Researcher: How does this starting antibody Fv sit on its target, a pentatricopeptide repeat-containing protein (At3g16010-like) from lamiids?

Target: MILMLGKSSNIEMAEQLFGEIEKEVLWPDTRTYTAVIGAYFRVKMIEKAMESYESMKGSGCVPDKLTFRILIKNLQKAGEKELIATVKKDCLSYIEYPEKFLEEVEKTYPKRRLLNVV

Starting design: VH: EVQLVESGAEVKKPGASVKVSCKASGYTFTSYILHWVRQAPGQRLEWMGWIDIHLNLQKYSQKFQDRVTITRDTSASTAYMELSSLRSEDTAIYYCARLEVKLKKGKKGQTAIFLAYWGQGTLVTVSS VL: QSALTQPASVSGSPGQSITISCTGTSSDVGKLPNVSWFQQHPGKAPKLMLYDVSKRPSGVSSRFSGSKSGNTASLTISGLQAEDEADYYCSSLASGMRFVFGGGTKLTVL

The two are predicted to dock like this:
């Protein structure tokens, strides 16, 4: 319910994604929740993205590497240092070799941006 | 503290519908799945379905899917179970229960999943 | 056709130990994923006694213990007391977050 911040193209894209998820999903899984989290970050609804992450855990949908990559990179862009620390602590419980994973996620490297839409 | 408070007992005639409510408190309502389970007199517990409150998605038992509807009102922190076309064999206590998910010690990402918190139950009696 | 089979009843005397079995018989729950045990006194909602085979929620006596071997889970109650007289149900978690319950076991304390 947050805050349509007046960014109509981002809002429209998030609404389309939710509509497709509702039509195709028989029950929630990790991919469903990861897509919802990404959609909320795309429209800059950080609080809703984090609510979706908590619901993911409460629904028995196990966060995976893609989930944490989306969380960490978007929280870094938003400057949300305390949320990043919380998410990194969770990585210790969910990811094998979490130190290596976190090192890889935090590396910045130039990539072609043609496919950076997730 | 987590509480699930259900609506009061109901008496219905065959063919009618009943809607049982489950009001949640003491936790973030939208972060959890709620299950509905019934128990006819002297019978086992029988799973009816669940709702993911956050996504507003439901799954129903095959036995009940043609007659059960599970909904929620997030502003009231309340879930509902409606059973239509009631028969005498639908006489039962209807429970809501909250899913709990805990991480296990040991291997990463392993979880324990169980029904920790139950409503007090709603007796629905279907008689002529 | 219960996918989880329990004995209909068991009995014991105060101070004794008793064990209630729960056997998975279907492909969906035959390996007993996420076994839980519930105690139910007459007129009351089920109370969770064990989850994940053997883990006790806060407030549940260490007299209640659980194990699993093959397709069979067991609830053991040691130091049997009168208030343990109740119905006991096992449950397992099938695909799609669907809970399956056993038929229940009536425990009588003599």
């Amino acid at each position: 319910m947050i805050l349509m911040l007046g960014k109509s193209s981002n809002i429209e894209m998030a609404e389309q994604l939710f509509g497709e998820i509702e039509k195709e999903v028989l029950w929630p899984d990790t991919r469903t929740y990861t897509a919802v989290i990404g959609a909320y970050f795309r429209v800059k609804m950080i609080e809703k993205a984090m609510e979706s992450y908590e619901s993911m855990k409460g629904s028995g949908c196990v966060p995976d590497k893609l989930t944490f990559r989306i969380l960490i990179k978007n929280l870094q862009k938003a400057g949300e240092k305390e949320l990043i620390a919380t998410v990194k602590k969770d990585c210790l419980s969910y990811i094998e070799y979490p130190e290596k994973f976190l090192e890889e996620v935090e590396k910045t490297y130039p990539k072609r941006r043609l496919l950076n839409v997730v | 503290e987590v509480q699930l408070v259900e609506s009061g007992a109901e008496v219905k005639k065959p063919g009618a519908s009943v809607k049982v409510s489950c009001k949640a408190s003491g936790y973030t309502f939208t972060s959890y799945i709620l299950h509905w389970v019934r128990q006819a007199p002297g019978q086992r517990l029988e799973w009816m379905g669940w709702i993911d409150i956050h996504l507003n998605l439901q799954k129903y038992s095959q036995k009940f899917q043609d007659r059960v509807t599970i909904t929620r009102d997030t502003s009231a922190s309340t879930a509902y179970m409606e059973l239509s076309s009631l028969r005498s064999e639908d006489t039962a206590i209807y429970y809501c229960a909250r899913l709990e998910v805990k991480l296990k010690k040991g291997k990463k990402g392993q979880t324990a999943i169980f029904l920790a918190y139950w409503g007090q139950g709603t007796l629905v009696t279907v008689s002529s | 056709q219960s996918a989880l089979t329990q004995p209909a009843s068991v009995s014991g005397s105060p101070g004794q130990s008793i064990t209630i079995s729960c056997t998975g018989t279907s492909s969906d729950v035959g390996k007993l994923p996420n076994v839980s045990w519930f105690q139910q006194h007459p007129g009351k909602a089920p109370k969770l006694m064990l989850y994940d085979v053997s883990k006790r929620p806060s407030g549940v006596s260490s007299r209640f213990s659980g194990s699993k071997s093959g397709n069979t889970a067991s609830l053991t109650i040691s130091g049997l007391q009168a208030e343990d007289e109740a119905d006991y149900y096992c449950s397992s978690l099938a695909s799609g977050m669907r809970f399956v319950f056993g038929g229940g076991t009536k425990l009588t304390v003599l």

Modeller: Structures and binding effects here are all predictions from modelled interfaces, not measurements. H: and L: mark the binder's heavy and light chains, target residues have no prefix, and numbering is sequential along each chain.

The heavy chain dominates. In CDR-H2, H:W50 lies against W27 and P28, H:D52 hydrogen-bonds to Y33 and S59, and H:H54 to S52. CDR-H1 meets S55 and S59, while CDR-H3 runs past G58 and G60 to the stretch from L92 to I95. This design is our initial reference, the best so far, on which each variant is built.

Researcher: Is H:D52→I/H:L99→N likely to be harmful to binding?

Modeller: Yes, likely very harmful, and no reliable pose emerges. Isoleucine cannot make the aspartate's hydrogen bonds to Y33 and S59, and asparagine replaces a CDR-H3 leucine resting on S59. Either could be responsible.

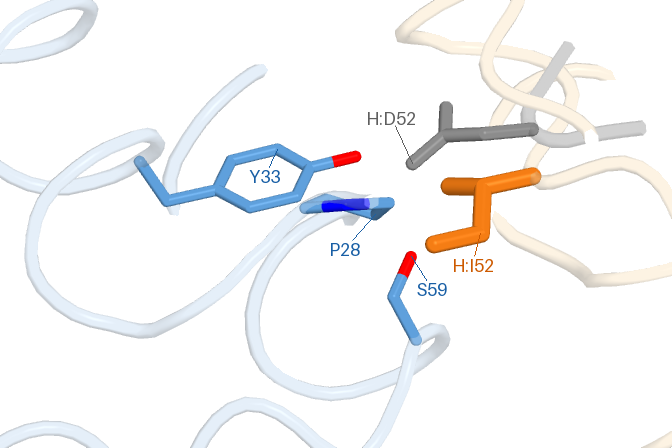
H:D52→I laid onto the reference pose near P28, Y33 and S59, with the old side chain gray, the new one orange and the target blue. Throughout, dashed lines are the polar contacts of just the one model drawn; the text follows the consensus of the predictions, so the two can differ.

Researcher: Is H:H54→F/H:L57→V/H:T111→V an upgrade?

Modeller: Yes, a predicted upgrade, and it becomes the reference. Phenylalanine gives up the hydrogen bond to S52 but stays against E51, S52 and S55 and reaches Y40. H:V57 adds E22 to its P28 contact, and H:V111 settles onto V62, which threonine only grazed. Better nonpolar packing is a plausible reason, though the credit is shared.

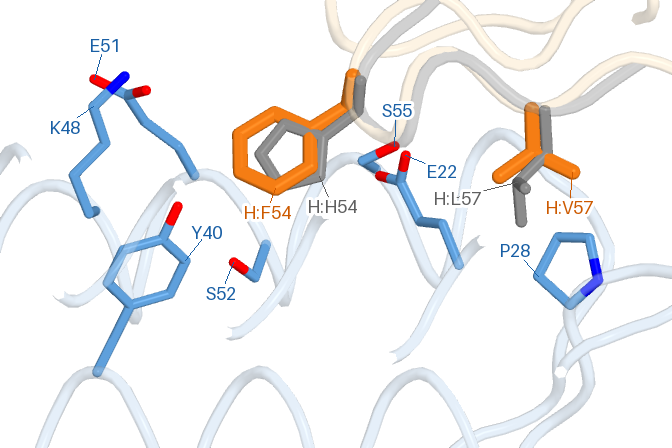
H:H54→F/H:L57→V with E22, P28, Y40, E51, S52 and S55.

Researcher: Rate H:S31→L/H:L99→S/H:L103→Y: helps, hurts, or neutral?

Modeller: Neutral in the prediction, so the reference stays. H:L31 lies closer against E54 and S55, H:T30 gains a hydrogen bond to E51, and H:Y103 keeps Y94. However, H:S99 leaves S59, and CDR-H3 loses its hydrogen bonds to the backbone of L92 and S93. Gains and losses may cancel.

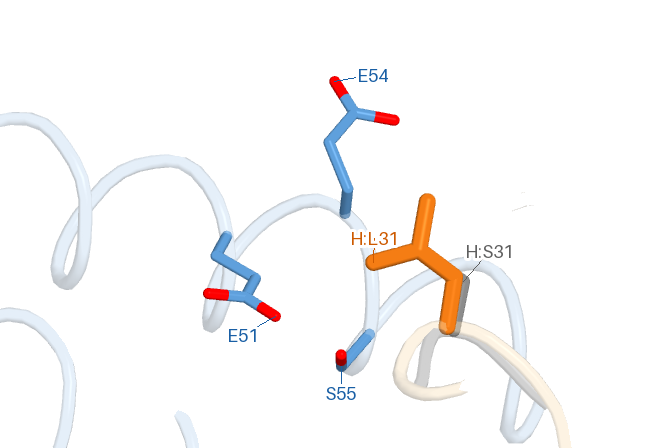
H:S31→L beside E51, E54 and S55.

Researcher: Does the H:V101→K variant retain less affinity than the reference?

Modeller: Yes, it is predicted to retain far less, with no dependable pose. The valine sits on G58 and G60, where the target offers mostly backbone. A long, charged lysine probably cannot fit so close.

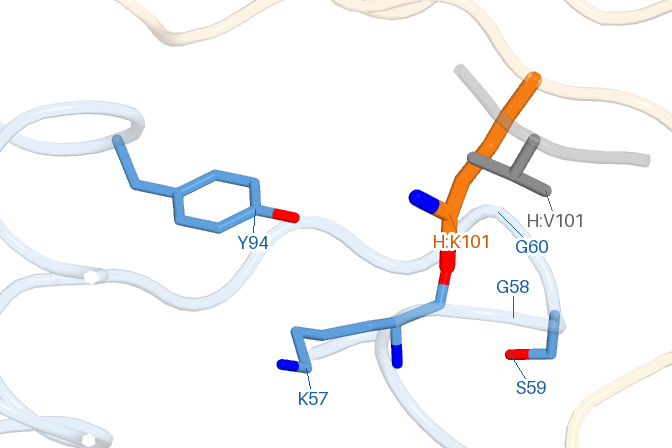
H:V101→K near K57, G58, S59 and G60.

Researcher: Tell me if H:Y32→F/H:V57→L compromises binding.

Modeller: No, predicted binding is intact but no better, so neither is kept. H:F32 covers G58 as tyrosine did, suggesting the hydroxyl is dispensable, and leucine meets E22 and P28 just as valine did.

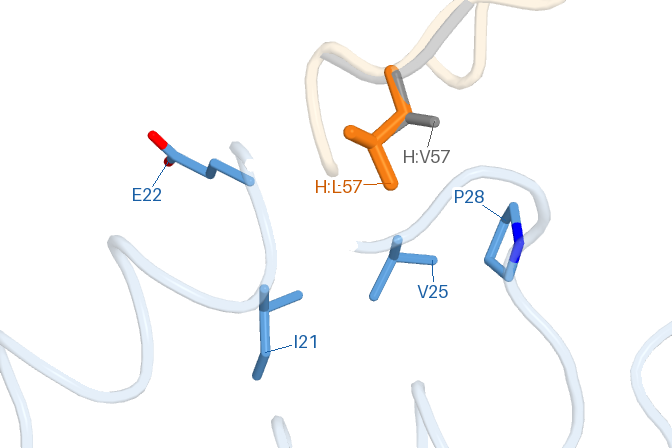
H:V57→L beside E22 and P28.

Researcher: What is your verdict on H:F54→H/H:L103→I/H:V111→L: a help, a hindrance, or neither?

Modeller: A major predicted hindrance, leaving the pose uncertain. The replacements alter the ring against Y40 and the CDR-H3 side chains on Y94 and V62. The starting design held its pose with H:H54, so that reversal alone seems an incomplete explanation.

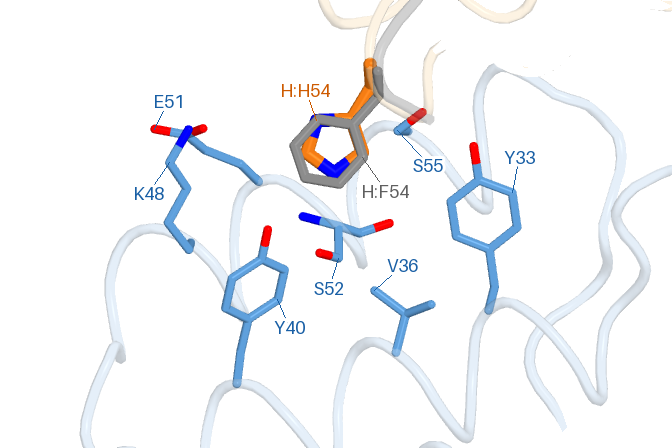
H:F54→H laid onto the reference pose near Y40, E51, S52 and S55.

Researcher: Is H:F54→Y/L:M97→G likely to be harmful?

Modeller: Yes, likely severely so, and no pose can be trusted. The added hydroxyl may crowd the site by Y40 and S52. The methionine only brushed S59, but glycine could loosen CDR-L3, so the cause is unresolved.

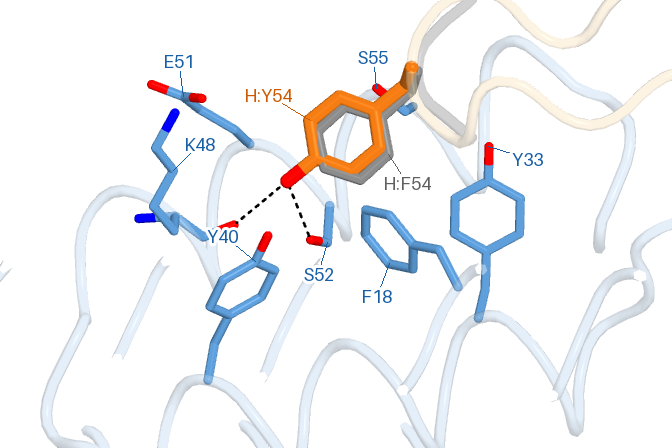
H:F54→Y among Y40, K48, E51, S52 and S55.

Researcher: Is H:I33→L an upgrade?

Modeller: Yes, a computed upgrade, and the new reference. Both CDR-H1 side chains rest on S59, but L:M97 now also lies against G60. Moving the branch point away from the backbone may let the neighbouring loops settle more snugly.

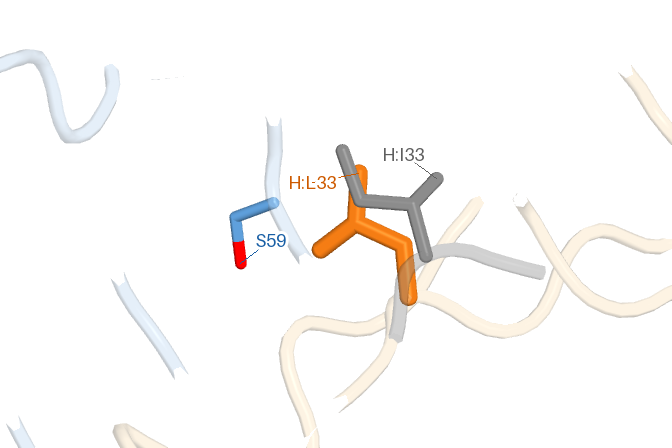
H:I33→L next to S59.

Researcher: How does H:L33→N rate: helps, hurts, or neutral?

Modeller: Predicted neutral, so leucine stays. The similarly shaped asparagine keeps the S59 contact and adds a hydrogen bond to it. H:D52 gains P28 while L:M97 loses G60, apparently an even trade.

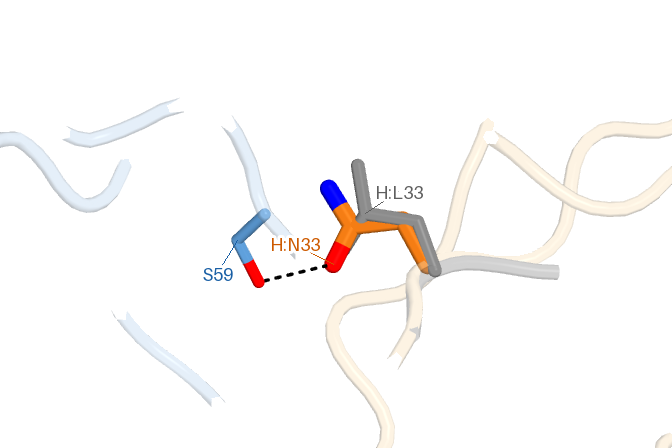
H:L33→N next to S59.

Researcher: Does H:L55→F/H:G109→Q retain less affinity than the reference?

Modeller: Yes, much less is expected. H:L55 nestles among F18, P28, Y33 and V36, and the bulkier phenylalanine loses P28. H:Q109 reaches V62 but forfeits glycine's backbone hydrogen bond to S93. H:S31 gains E54, yet H:K108 slips off I95 and E96, and L:M97 off G60. Either replacement may disturb the fit.

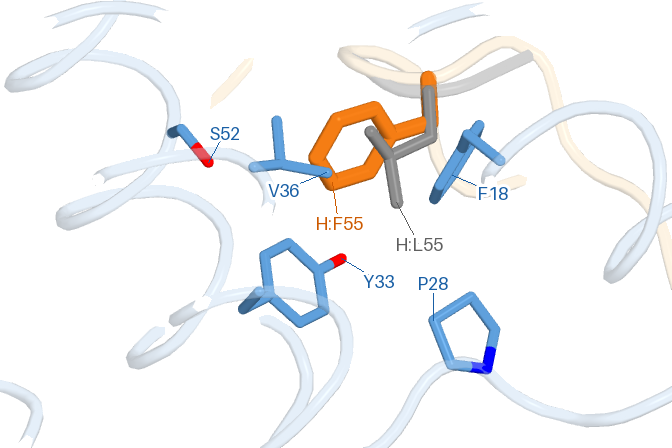
H:L55→F with F18, P28, Y33 and V36.

Researcher: Tell me whether H:V57→N/H:K108→N compromises binding.

Modeller: Yes, predicted binding is badly compromised. H:N57 still meets P28, though H:L55 loses V36. The lysine hydrogen-bonded to the L92 backbone and lay along S93 to E96, which the shorter asparagine hardly reaches. The H:G109 bond to S93 goes too. That points toward the lysine without isolating it.

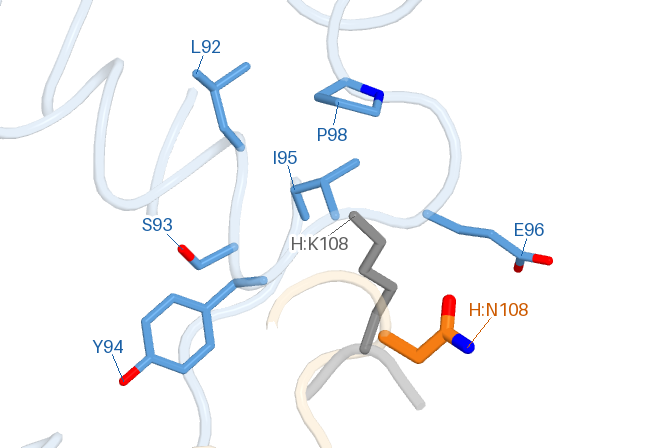
H:K108→N beside the stretch from L92 to E96.

Researcher: And your verdict on H:L33→I/H:D52→H/H:V57→I: help, hindrance, or neither?

Modeller: A large hindrance, as modelled. H:I33 keeps S59 but undoes an earlier gain, and H:I57 only skims E22 and P28. Histidine hydrogen-bonds to S55 as well as Y33, yet H:T30 loses its backbone bond to S55, H:Y32 leaves G58 and H:K59 leaves W27. The ring may nudge its neighbours out of place.

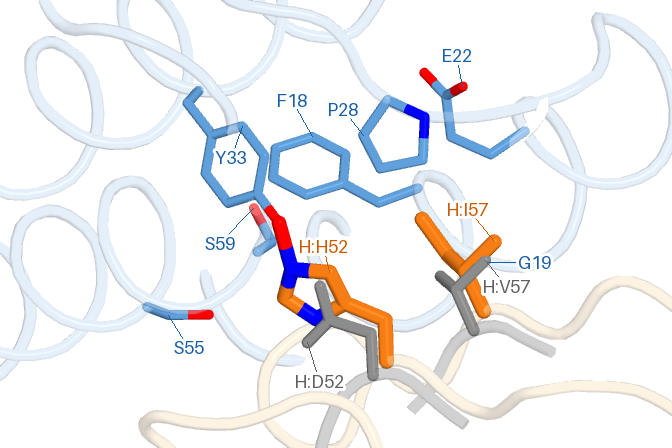
H:D52→H/H:V57→I with E22, P28, Y33, S55 and S59.

Researcher: Is H:L55→Y likely to harm binding?

Modeller: Yes, likely a great deal, with no convincing pose. The hydrophobic pocket of F18, P28, Y33 and V36 seems sized for leucine. Both aromatic variants fare poorly, and this one has no other replacement to blame.

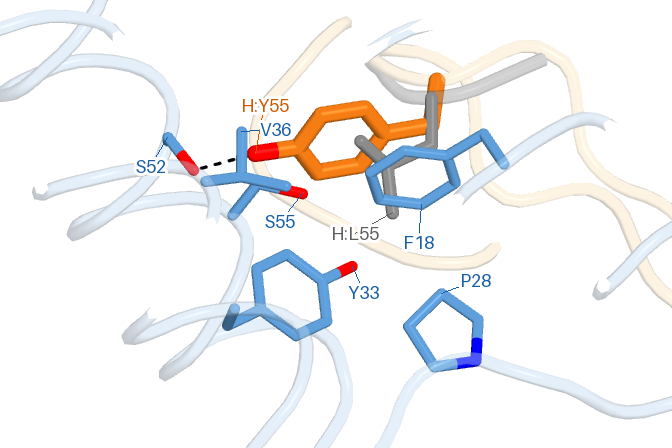
H:L55→Y among F18, P28, Y33 and V36.

Researcher: Is H:S31→P/H:Y32→D/H:G109→S an upgrade?

Modeller: No, a steep predicted downgrade, without a settled pose. Proline constrains CDR-H1, aspartate removes the ring over G58, and serine may disfavor the backbone shape that lets H:G109 bond to S93. Their effects cannot be separated.

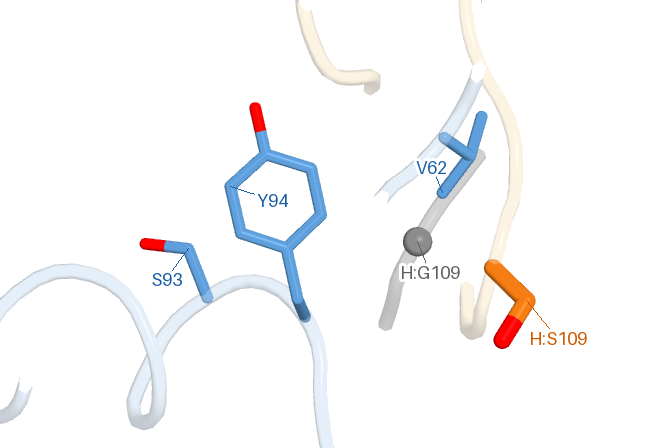
H:G109→S laid onto the reference pose near V62, S93 and Y94.

Researcher: Rate H:D52→N/L:S95→R: helps, hurts, or neutral?

Modeller: It helps in the prediction and becomes the reference. Asparagine bonds to both Y33 and S59, where the reference's aspartate held only Y33. An uncharged amide of the same size may be easier to bury. L:R95 in CDR-L3 makes light contact with W27, where serine had no steady partner. H:T30 loses its S55 bond and H:K108 its Y94 contact, and neither replacement can claim the gain alone.

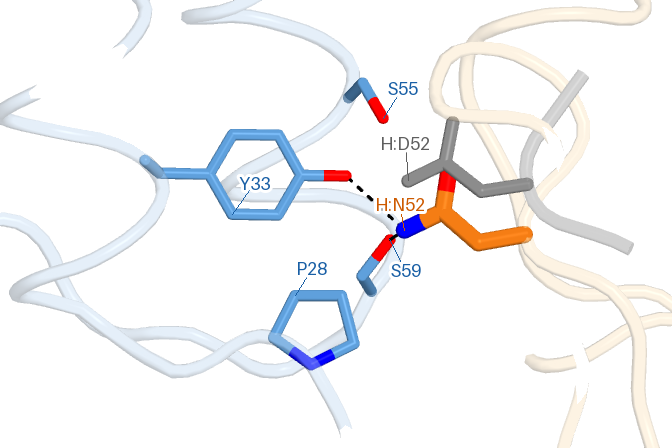
H:D52→N with P28, Y33, S55 and S59.

Researcher: Does the H:L33→E variant retain less affinity?

Modeller: Yes, far less is predicted. Glutamate still meets S59, and H:F54 gains F18, but H:V57 loses E22 and L:M97 loses G60. Asparagine also lost G60 without penalty, so a buried charge or the extra length is the likelier problem.

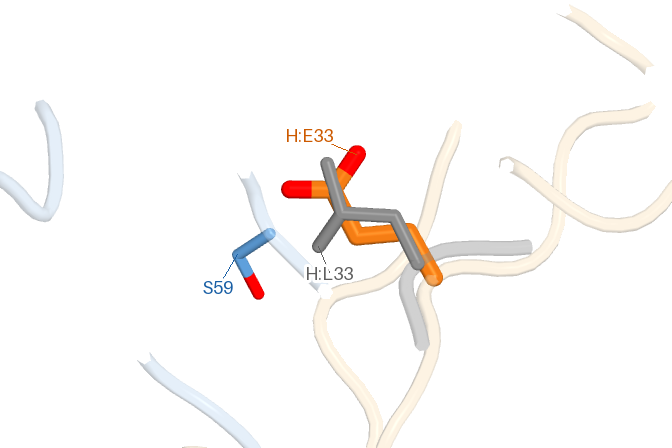
H:L33→E next to S59.

Researcher: Tell me if H:N56→F/L:G96→F compromises binding.

Modeller: No, computed binding is about unchanged, and the reference stands. H:F56 drops asparagine's faint contact with E22, while L:F96 rests on W27, which glycine only grazed. H:S31 gains E54 and H:K108 regains Y94. The contacts do not explain why these additions bring no benefit.

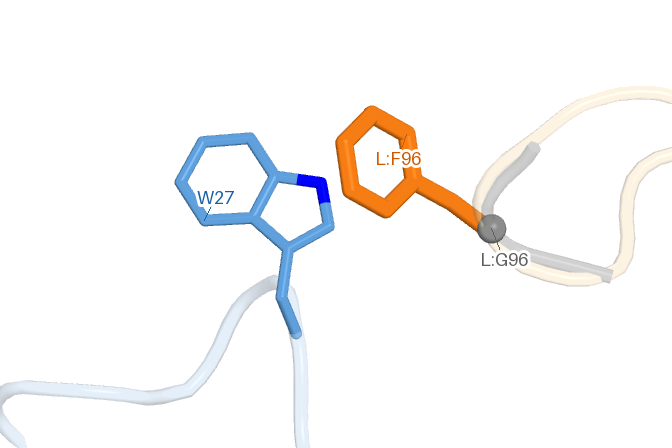
L:G96→F beside W27.

Researcher: Which design comes out best overall?

Modeller: The one carrying H:I33→L/H:D52→N/H:H54→F/H:L57→V/H:T111→V/L:S95→R. It is predicted to bind far better than the start, with a confidently modelled interface.

Final design: VH: EVQLVESGAEVKKPGASVKVSCKASGYTFTSYLLHWVRQAPGQRLEWMGWINIFLNVQKYSQKFQDRVTITRDTSASTAYMELSSLRSEDTAIYYCARLEVKLKKGKKGQVAIFLAYWGQGTLVTVSS VL: QSALTQPASVSGSPGQSITISCTGTSSDVGKLPNVSWFQQHPGKAPKLMLYDVSKRPSGVSSRFSGSKSGNTASLTISGLQAEDEADYYCSSLARGMRFVFGGGTKLTVL

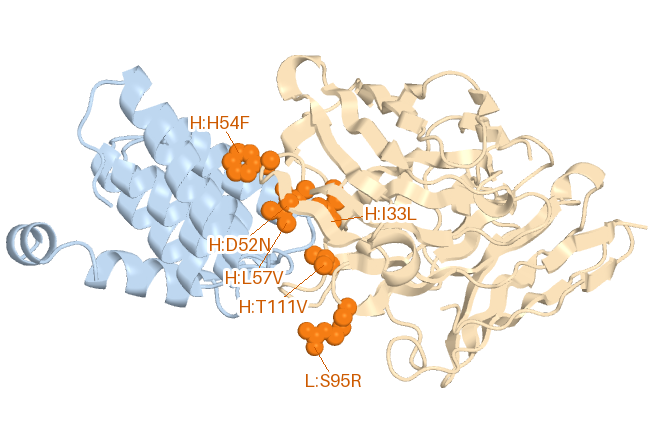
The final complex, with the target pale blue, the binder pale orange and side chains that differ from the start as orange spheres.

Researcher: What does this target want from a binder?

Modeller: The predictions favor a close-fitting CDR-H2, with H:W50 on W27, a small polar H:N52 bonding to Y33 and S59, H:F54 against Y40, H:L55 in the F18 pocket, and valine or leucine at H:57 by P28. Around G58 to G60, they favor an aromatic ring at H:32, uncharged leucine or asparagine at H:33, and compact H:V101. Further along CDR-H3, they favor H:V111 on V62, with long H:K108 and flexible H:G109 bonding to the backbone of L92 and S93.

The clearest things to avoid are glutamate at H:33, lysine at H:101 and tyrosine at H:55. Larger residues at H:52, tyrosine at H:54, a shorter H:108 and replacements of H:G109 also look risky, though they appear only in combinations. Added contacts do not reliably improve predicted binding, and preserving the central fit seems to matter more.